A binder for this site has to satisfy opposite charges within a small area. One part of the surface is a helix rich in lysines, which calls for acids. Close by are aspartates, which call for bases. Between them run strands whose exposed backbone and greasy side chains offer little charge at all. The target is acetolactate synthase from Gammaproteobacteria, an enzyme of branched-chain amino acid synthesis, and the binder is an antibody Fv. Everything here is computed, not measured: the complexes were predicted, and each mutation's effect on binding was judged from those models.

Target sequence: MTNNKHNETPVAHLSLICTSNSILLERLLQIVRYRGFQVLNMSSNDLDNGDTEVNFLVKGQAKLTTLKKSLETLIDVQQCYLTDDKAKLATLLEMGFSSMNNPFIGNSAQQQAVG

Starting antibody, heavy and light variable domains: VH: QVQLQQSGAELVKPGASVKLSCKASGYTFIYQDMYWVKQRPGQGLEWIGEIDPAEGDTNFNEKFKSKATLTVDKSSSTAYMQLSSLTSEDSAVYYCTREYGQEYWGQGTLVTVSA VL: DIQMTQSPASLSVSVGETVTITCRASENIHRKLAWYQQKQGKSPQLLVYAARTLADGVPSRFSGSGSGTQYSLKINSLQSEDFGSYYCQHRSSGTRTFGGGTKLEIK

In silico complex, binder last:
């Protein structure tokens, strides 16, 4: 009945701008796995300029900045932004990345990139 | 929300050292690298180097390797840059900034080296 | 080390004109390039990242382009608030280098 809370693993959001190609997502997921993180949620959206926006919600006990830097070294990754806004993360954990574009979920008008 | 507050102007003698500070707020300090940039009066921007606040790892422009030392204090979310063996060429405004894309800059610290 | 060559060093133009500023990298930087604007007495401000993505709040008259070693910033229908200095910067290979800058002045 009572859960042991001392094993809580930190959760983080990674937002990436990438060059589109057919193996992009496979390559990104391979790195996330190699760095010891579990993907809780993911989205991939094509942008009008031909790039791809990829979002990861991850957890793991490894170092988040090591993951971020591993992704940043890829030729196809133009930007990788790491955040742990706890209010935003709680929403993403419950509702996934579709909540980022739905005006009826939460009242935050700000995108994660602003804060 | 995100703010980088730099220490005040410094007037120092040649041969001395100075330590500049950059206090971060509004984000998780250890998730983003901190960069330092030099700008002499009427001149362009020069990247000095960066520090990973999580690990303390640094990366420098070779021109500044023997001039600048970068450190952080995680408990106060503050980055520091020490400049050693000051000459008139070190008279400049120094900025701290974090990662581009959601980039914020400090207001700059004027260092004047005068005999 | 990756070198950035920015041109022109200065430009004297009138409000309403179209301006193009260029940066050449010494090797392929894979669109890992940013453009900054700096007005006199102010900190630099990001205009463009990832070579062609506008930062939040940047007017659509600004645009970035390029790939490989050749990159450009274009300002259409120049406004009085656009005068100042412009810098490119790369983030390839773990180091960062600014271009030499372009001073954009009123004719």
């Amino acid at each position: 009945m009572t859960n042991n809370k001392h094993n809580e693993t930190p959760v983080a959001h990674l937002s990436l701008i990438c060059t589109s190609n057919s193996i992009l997502l496979e390559r990104l997921l391979q790195i996330v796995r190699y760095r010891g993180f579990q993907v809780l949620n993911m989205s991939s959206n094509d942008l009008d300029n031909g790039d791809t926006e990829v979002n990861f919600l991850v957890k793991g006990q490894a170092k988040l900045t090591t993951l971020k830097k591993s992704l940043e070294t890829l030729i196809d990754v133009q930007q990788c932004y790491l955040t742990d806004d706890k209010a935003k993360l709680a929403t993403l954990l419950e509702m996934g990345f579709s909540s980022m574009n739905n005006p009826f979920i939460g009242n935050s008008a700000q995108q994660q990139a602003v804060g | 929300q995100v703010q980088l507050q730099q220490s005040g102007a410094e007037l120092v003698k040649p041969g001395a050292s100075v330590k500049l500070s950059c206090k971060a707020s509004g984000y998780t300090f250890i998730y983003q690298d901190m960069y330092w940039v030099k700008q002499r009066p009427g001149q362009g921007l020069e990247w000095i180097g960066e520090i990973d606040p999580a690990e303390g790892d640094t990366n420098f422009n070779e021109k500044f390797k023997s001039k600048a030392t970068l450190t952080v204090d995680k408990s106060s979310s503050t980055a520091y840059m020490q400049l050693s063996s000051l000459t008139s060429e070190d008279s400049a405004v120094y900025y701290c900034t974090r990662e581009y894309g959601q980039e914020y800059w400090g207001q700059g610290t004027l260092v004047t080296v005068s005999a | 080390d990756i070198q950035m060559t920015q041109s022109p060093a200065s430009l004297s133009v009138s409000v309403g004109e179209t301006v193009t500023i260029t940066c050449r990298a010494s090797e392929n930087i894979h669109r890992k390039l940013a453009w900054y604007q700096q007005k006199q007495g102010k900190s630099p401000q990001l205009l463009v990242y990832a070579a062609r993505t506008l930062a939040d709040g940047v007017p659509s008259r600004f645009s970035g382009s390029g790939s490989g070693t050749q990159y450009s910033l274009k300002i259409n229908s120049l406004q009085s608030e656009d005068f100042g200095s412009y810098y490119c910067q790369h983030r390839s290979s773990g180091t960062r280098t600014f271009g030499g800058g372009t001073k954009l002045e009123i004719k």

Each antibody chain is numbered sequentially from its own first residue. In the starting model, heavy D33 and D52 formed salt bridges with the target's K69, heavy E55 with K63, and heavy E99 with K68. On the light chain, R31 and R52 paired with the target's D51, while K32 reached backbone around the target's L74. This was the first baseline.

## Trial 1: heavy position 100

The mutation was heavy Y to S at position 100, in CDR-H3. The tyrosine made only slight contact with the target's Q79.

Predicted engagement of the target by the Y100 to S variant persisted essentially unchanged, so the baseline stayed as it was. The serine sat against the target's Y81, and light R52 exchanged its salt bridge with D51 for contacts at N49. Since the tyrosine had contributed little here, there was probably little to lose.

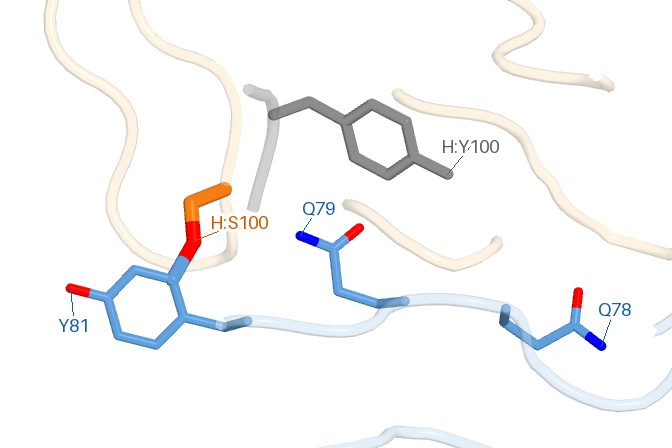
Heavy Y to S at position 100 near the target's Q78, Q79 and Y81, with the old side chain gray, the new one orange and the target blue. Only one of the repeated predictions is pictured each time, with dashes for its possible hydrogen bonds; the description keeps to bonds found in a majority of the models.

## Trial 2: heavy position 31 and light position 30

Two mutations came together: heavy Y to R at position 31, in CDR-H1, and light H to Y at position 30, in CDR-L1. Heavy Y31 lay against the target's L64, L82 and D84. Light H30 touched I75, and its backbone hydrogen-bonded to Q78.

Variant heavy Y31 to R with light H30 to Y: a plain gain in predicted affinity. Both mutations were carried into the new baseline. Heavy R31 kept contact with L64, formed a salt bridge with D84 and hydrogen-bonded to the backbone of V11. Light Y30 stayed against I75. A positive charge beside an aspartate is a plausible benefit, but this trial could not divide the credit.

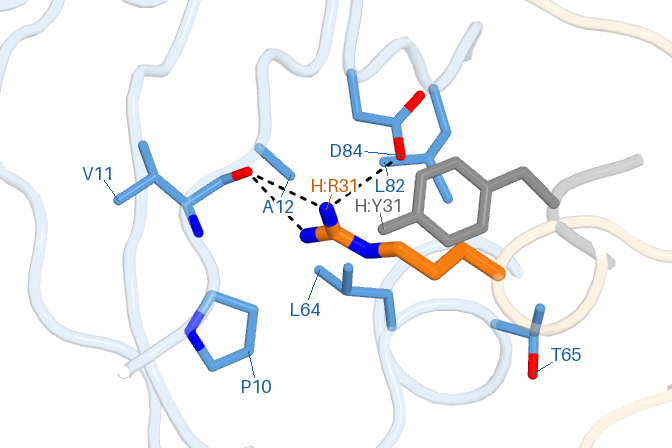
Heavy Y to R at position 31 near the target's L64, L82, D84 and V11.

## Trial 3: light position 91

The mutation was light R to Y at position 91, in CDR-L3. The arginine hydrogen-bonded to the target's Q79 and Y81 and lay along Q79.

Once Y91 is in the light chain, affinity is expected to be far lower. The baseline was kept. The model could not place this variant reliably, so no new contacts can be described. Tyrosine is aromatic and uncharged, and probably could not replace arginine's several hydrogen-bonding groups.

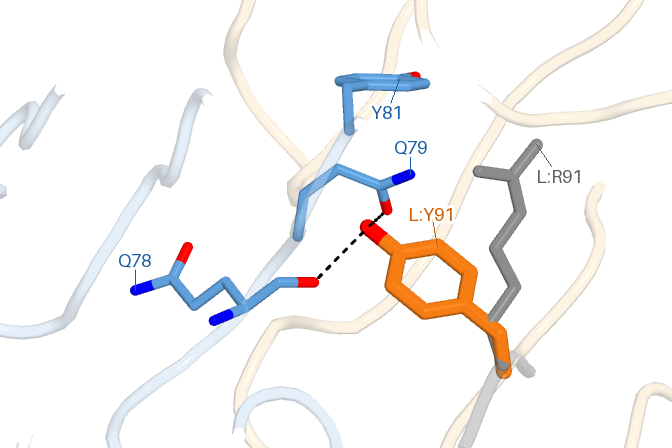
Light R to Y at position 91 near the target's Q78, Q79 and Y81.

## Trial 4: light position 91

The same arginine, with the same contacts to the target's Q79 and Y81, was changed again: light R to N at position 91.

Light R91 to N, predicted outcome: a large loss of affinity. The baseline did not move, and again the model gave no dependable placement. Asparagine is polar but much shorter than arginine, so polarity alone was probably not enough.

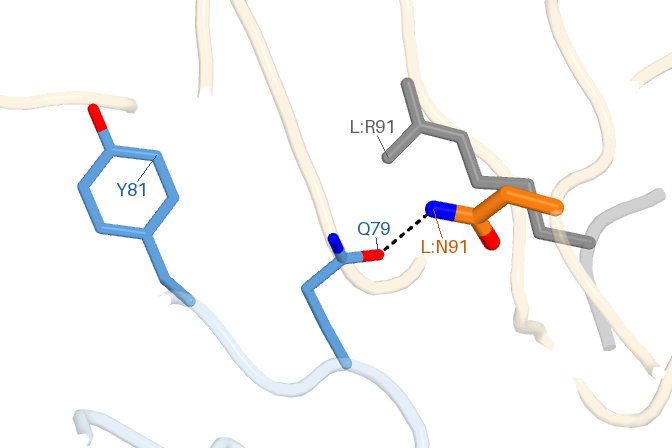
Light R to N at position 91 near the target's Q79 and Y81.

## Trial 5: heavy positions 31 and 33

Two CDR-H1 mutations were combined: heavy R to M at position 31 and heavy D to W at position 33. R31 held a salt bridge with the target's D84 and touched L64. D33 held one with K69.

Predicted engagement of the target by this double variant waned severely, and the baseline was retained. No trustworthy complex emerged. Both replacements are uncharged, so two charge pairings were probably forfeited together. Which loss mattered more is unknown.

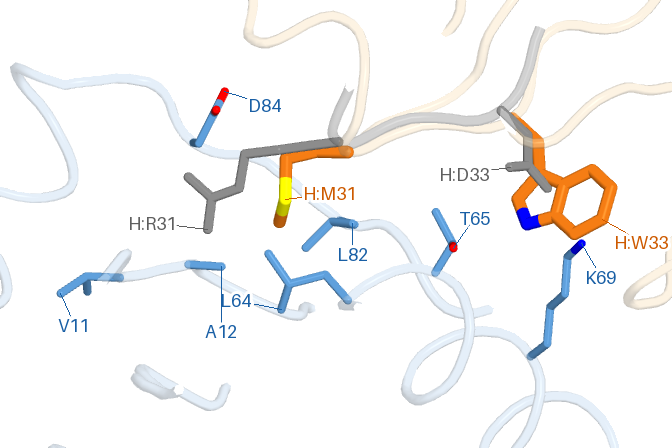
Heavy R to M at position 31 and D to W at position 33, laid onto the earlier design's pose near the target's L64, K69 and D84.

## Trial 6: light positions 30 and 93

Light Y to S at position 30 was joined by light S to G at position 93, in CDR-L3. Y30 rested on the target's I75, while S93 only grazed K69, E72 and T73.

Variant light Y30 to S with S93 to G: a large loss in predicted affinity. The baseline remained in place. The model offered no reliable contacts for either new residue. Serine lacks the ring that covered I75, a possible cause, though the two changes were not separated.

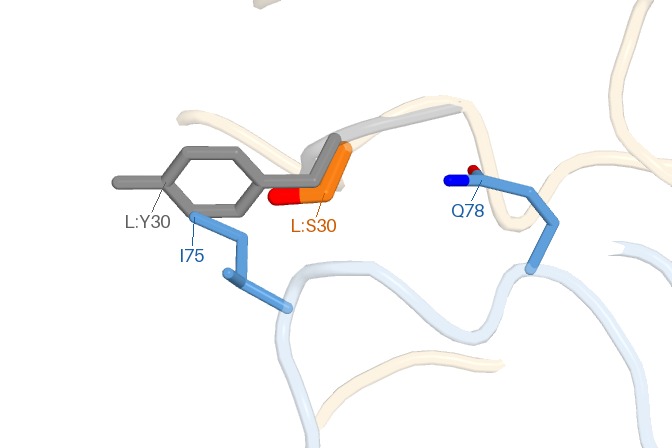
Light Y to S at position 30 near the target's I75 and Q78.

## Trial 7: heavy position 55

The mutation was heavy E to L at position 55, in CDR-H2. The glutamate lay against the target's K63.

Once L55 is in the heavy chain, affinity is expected to be lower. The baseline carried on unaltered. The leucine found no lasting contact with the target, and neighboring heavy D57 lost its salt bridge with K63. Leucine has no charge to offer a lysine, which probably explains the drop.

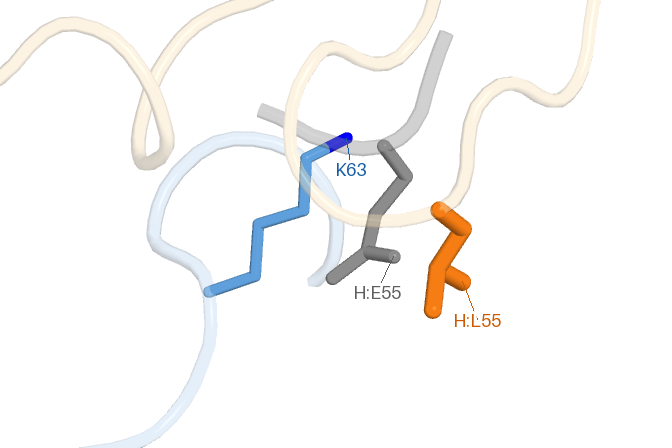
Heavy E to L at position 55 beside the target's K63.

## Trial 8: heavy position 99 and light position 56

Heavy E to V at position 99, in CDR-H3, was paired with light D to R at position 56, in CDR-L2. E99 formed a salt bridge with the target's K68 and touched Y81, though it also sat near the like-charged E72. Light D56 had no lasting contact with the target.

Heavy E99 to V with light D56 to R, predicted outcome: a loss of affinity. Neither mutation was kept. The antibody settled differently on the target, V99 lost touch with it, and light R56 only brushed residues P103 to G106. Valine cannot pair with K68, but the second mutation prevents a clean attribution.

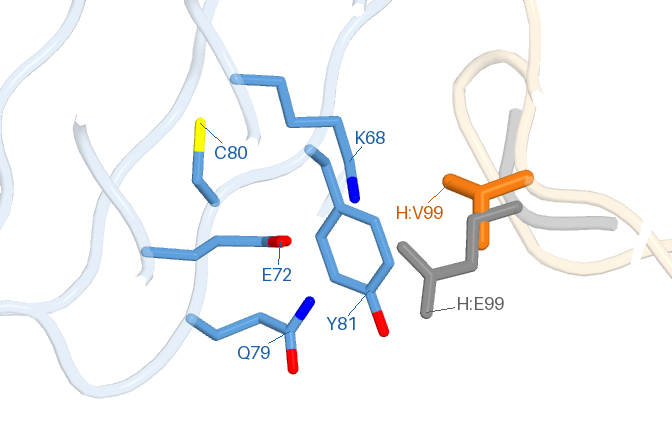
Heavy E to V at position 99 near the target's K68, E72 and Y81.

## Trial 9: light position 31

The mutation was light R to K at position 31, in CDR-L1. The arginine bridged to the target's D51, hydrogen-bonded to T19 and lay against Q78.

Predicted engagement of the target by the light R31 to K variant intensified, and K31 joined the baseline. The lysine kept the D51 salt bridge and the Q78 contact but gave up T19. Retained positive charge fits retained binding, but the contacts do not explain why lysine came out ahead.

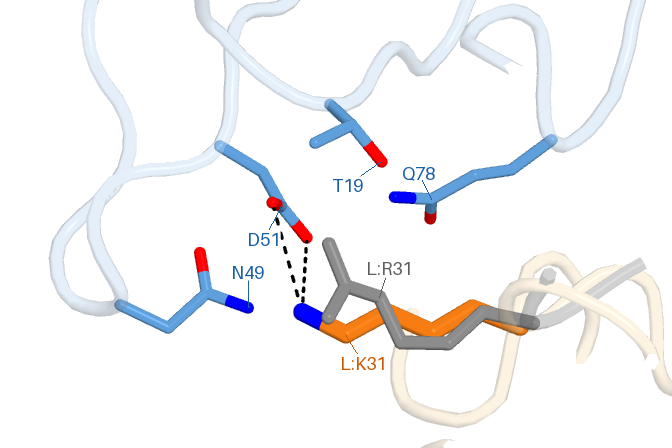
Light R to K at position 31 near the target's T19, D51 and Q78.

## Trial 10: heavy position 31

Heavy R to Y at position 31 restored the starting residue in the current baseline. R31 touched the target's P10 and L64 and formed a salt bridge with D84.

Variant heavy R31 to Y: a large loss in predicted affinity. R31 therefore stayed in the baseline. The tyrosine still reached L64 and D84, but without a salt bridge, and heavy E55 lost its pairing with K63. Missing positive charge is the likeliest reason, since the tyrosine still made contact.

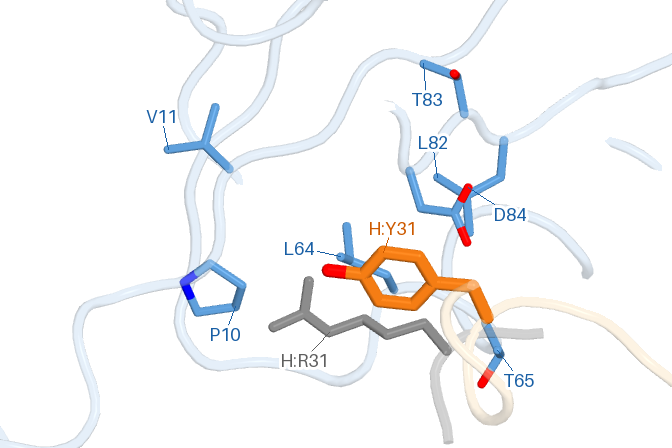
Heavy R to Y at position 31 near the target's P10, L64 and D84.

## Trial 11: light position 91

Light R to Y at position 91 was tried again, now with light K31 present. R91 still hydrogen-bonded to the target's Q79 and Y81.

Once Y91 is in this newer light chain, affinity is again expected to be far lower. The baseline kept its arginine. As before, no dependable complex was modelled. The new background did not rescue tyrosine, consistent with a need for arginine's charge and hydrogen bonding.

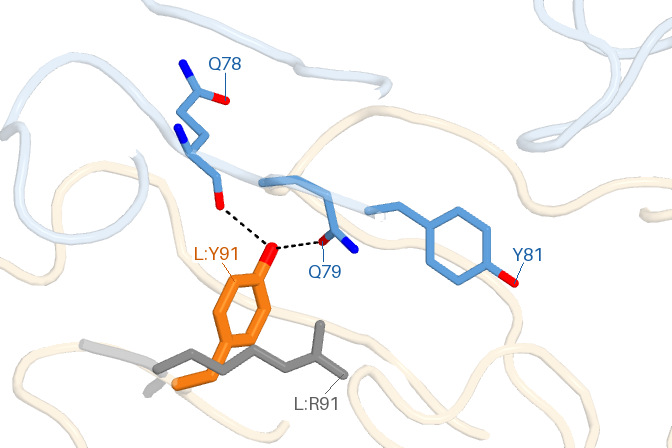
Light R to Y at position 91, in the later baseline, near the target's Q78, Q79 and Y81.

## Trial 12: heavy position 100

Heavy Y to S at position 100 also returned. In this baseline the tyrosine was busier, touching the target's T83, D84 and D85 and hydrogen-bonding to D84 and the backbone of D85.

Heavy Y100 to S, predicted outcome: a gain of affinity. S100 entered the baseline. The serine itself made only glancing contact with Y81, L82 and T83. Heavy R98 gained a salt bridge with D84, while heavy R31 lost its own and heavy E99 lost K68. The smaller side chain may have made room for R98, though the mixed exchanges leave that tentative.

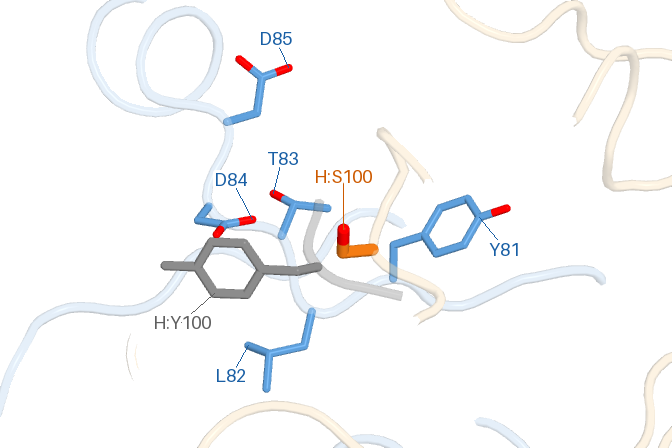
Heavy Y to S at position 100, in the later baseline, near the target's Y81, T83, D84 and D85.

## Trial 13: light positions 32 and 50

Light K to W at position 32, in CDR-L1, came with light A to T at position 50, in CDR-L2. The K32 side chain hydrogen-bonded to the backbone of the target's E72, L74 and V77. A50 touched I17.

Predicted engagement of the target by this double variant waned severely, and the baseline was left alone. There was no reliable new pose. Tryptophan is bulky and lacks lysine's charged amine, a likely problem, but threonine's share is unknown.

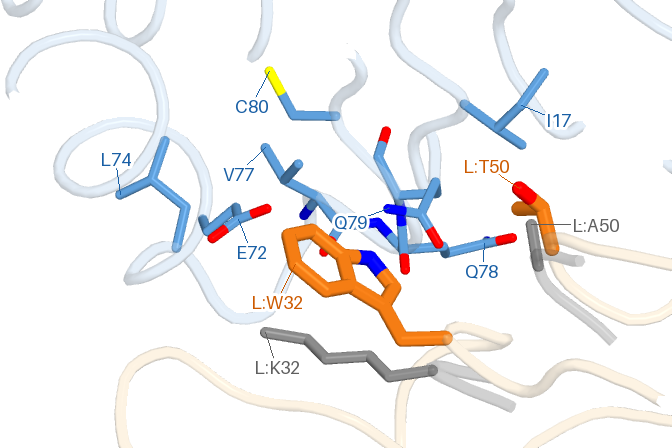
Light K to W at position 32 and A to T at position 50, laid onto the earlier design's pose near the target's I17, E72, L74 and V77.

## Trial 14: heavy position 101 and light position 52

Heavy G to D at position 101, in CDR-H3, was combined with light R to K at position 52, in CDR-L2. G101 scarcely met the target's Y81. R52 bridged to D48 and hydrogen-bonded to N49.

Variant heavy G101 to D with light R52 to K: a large loss in predicted affinity. The baseline stood. D101 did gain a salt bridge with K68, but light K52 held nothing steadily, and the whole antibody moved on the target. One new charge pair evidently did not compensate for the contacts lost elsewhere.

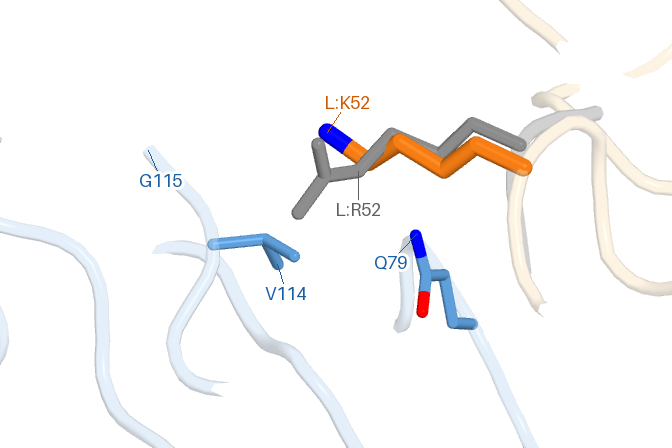
Light R to K at position 52, with the old binder laid onto the new pose, near the target's Q79, V114 and G115.

## Trial 15: light position 93

The mutation was light S to D at position 93. The serine lay against the target's T73.

Once D93 is in the light chain, affinity is expected to be about the same. The baseline kept S93. The aspartate made no lasting contact with the target. Heavy E50 gained a salt bridge with K69, while heavy E99 came near the like-charged E72; these opposing changes may have roughly cancelled.

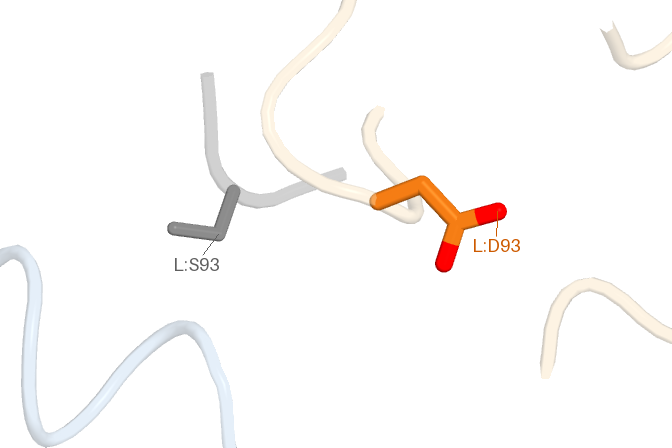
Light S to D at position 93, with the old binder laid onto the new pose and no target residue close enough to be drawn.

## Trial 16: light positions 32 and 53

Light K to H at position 32 was joined by light T to I at position 53, in CDR-L2. K32 still hydrogen-bonded to the backbone of the target's E72, L74 and V77. T53 had only a marginal contact with I17.

Light K32 to H with T53 to I, predicted outcome: a large loss of affinity. The baseline was unchanged, and the variant had no trustworthy placement. Histidine is shorter than lysine and often uncharged, so it was probably a poor substitute, with isoleucine's effect unresolved.

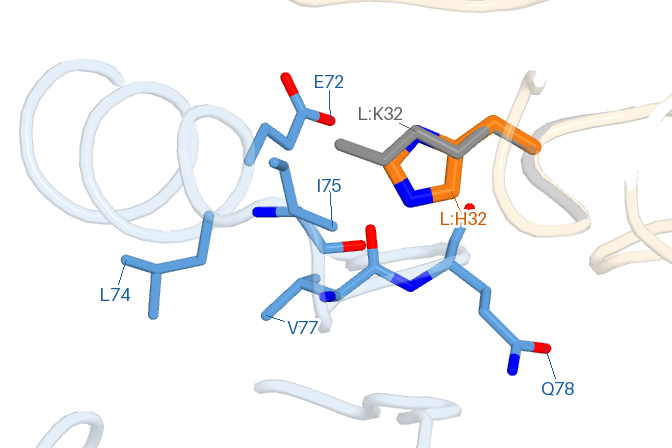
Light K to H at position 32, laid onto the earlier design's pose near the target's E72, L74, V77 and Q78.

## The final design

The overall best was the baseline from trial 12, with heavy R31 and S100 and light Y30 and K31. Its predicted affinity was far better than the start's.

Final antibody, heavy and light variable domains: VH: QVQLQQSGAELVKPGASVKLSCKASGYTFIRQDMYWVKQRPGQGLEWIGEIDPAEGDTNFNEKFKSKATLTVDKSSSTAYMQLSSLTSEDSAVYYCTRESGQEYWGQGTLVTVSA VL: DIQMTQSPASLSVSVGETVTITCRASENIYKKLAWYQQKQGKSPQLLVYAARTLADGVPSRFSGSGSGTQYSLKINSLQSEDFGSYYCQHRSSGTRTFGGGTKLEIK

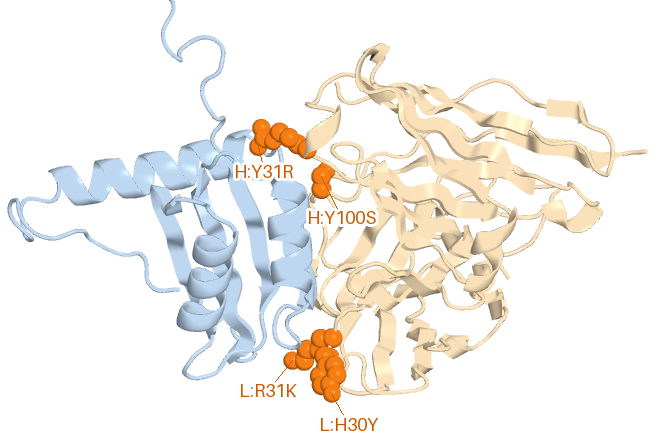
The whole final complex, with the target pale blue, the binder pale orange and the side chains changed from the start as orange spheres.

## What this target wants from a binder

The predictions favor acids facing the lysine helix. Heavy D33 and D52 pair with the target's K69, and heavy E55 should stay acidic beside K63, where leucine did worse. Heavy E99 is less certain: its replacement was tested only alongside another mutation, and its K68 bridge is absent from the final model.

They favor bases toward the aspartates and the strand. Light R91 is the clearest case, with tyrosine and asparagine both predicted far worse. Light K31 suits D51, and was preferred to arginine. Light K32 looks important for reaching backbone, and light R52 for holding D48 and N49, though both were tested only in pairs. Heavy position 31 favors arginine over tyrosine, even though the final model shows it against L64 and not bridged to D84.

Size matters too. Light Y30 suits I75, with the doubt that its changes always came in company. Heavy position 100 favors a small serine in the later background, though it made no difference in the first. Light S93 tolerated aspartate without benefit. Above all, the predictions advise against trading the charged residues at these contacts for neutral ones, or assuming that a new salt bridge will pay for a disturbed pose.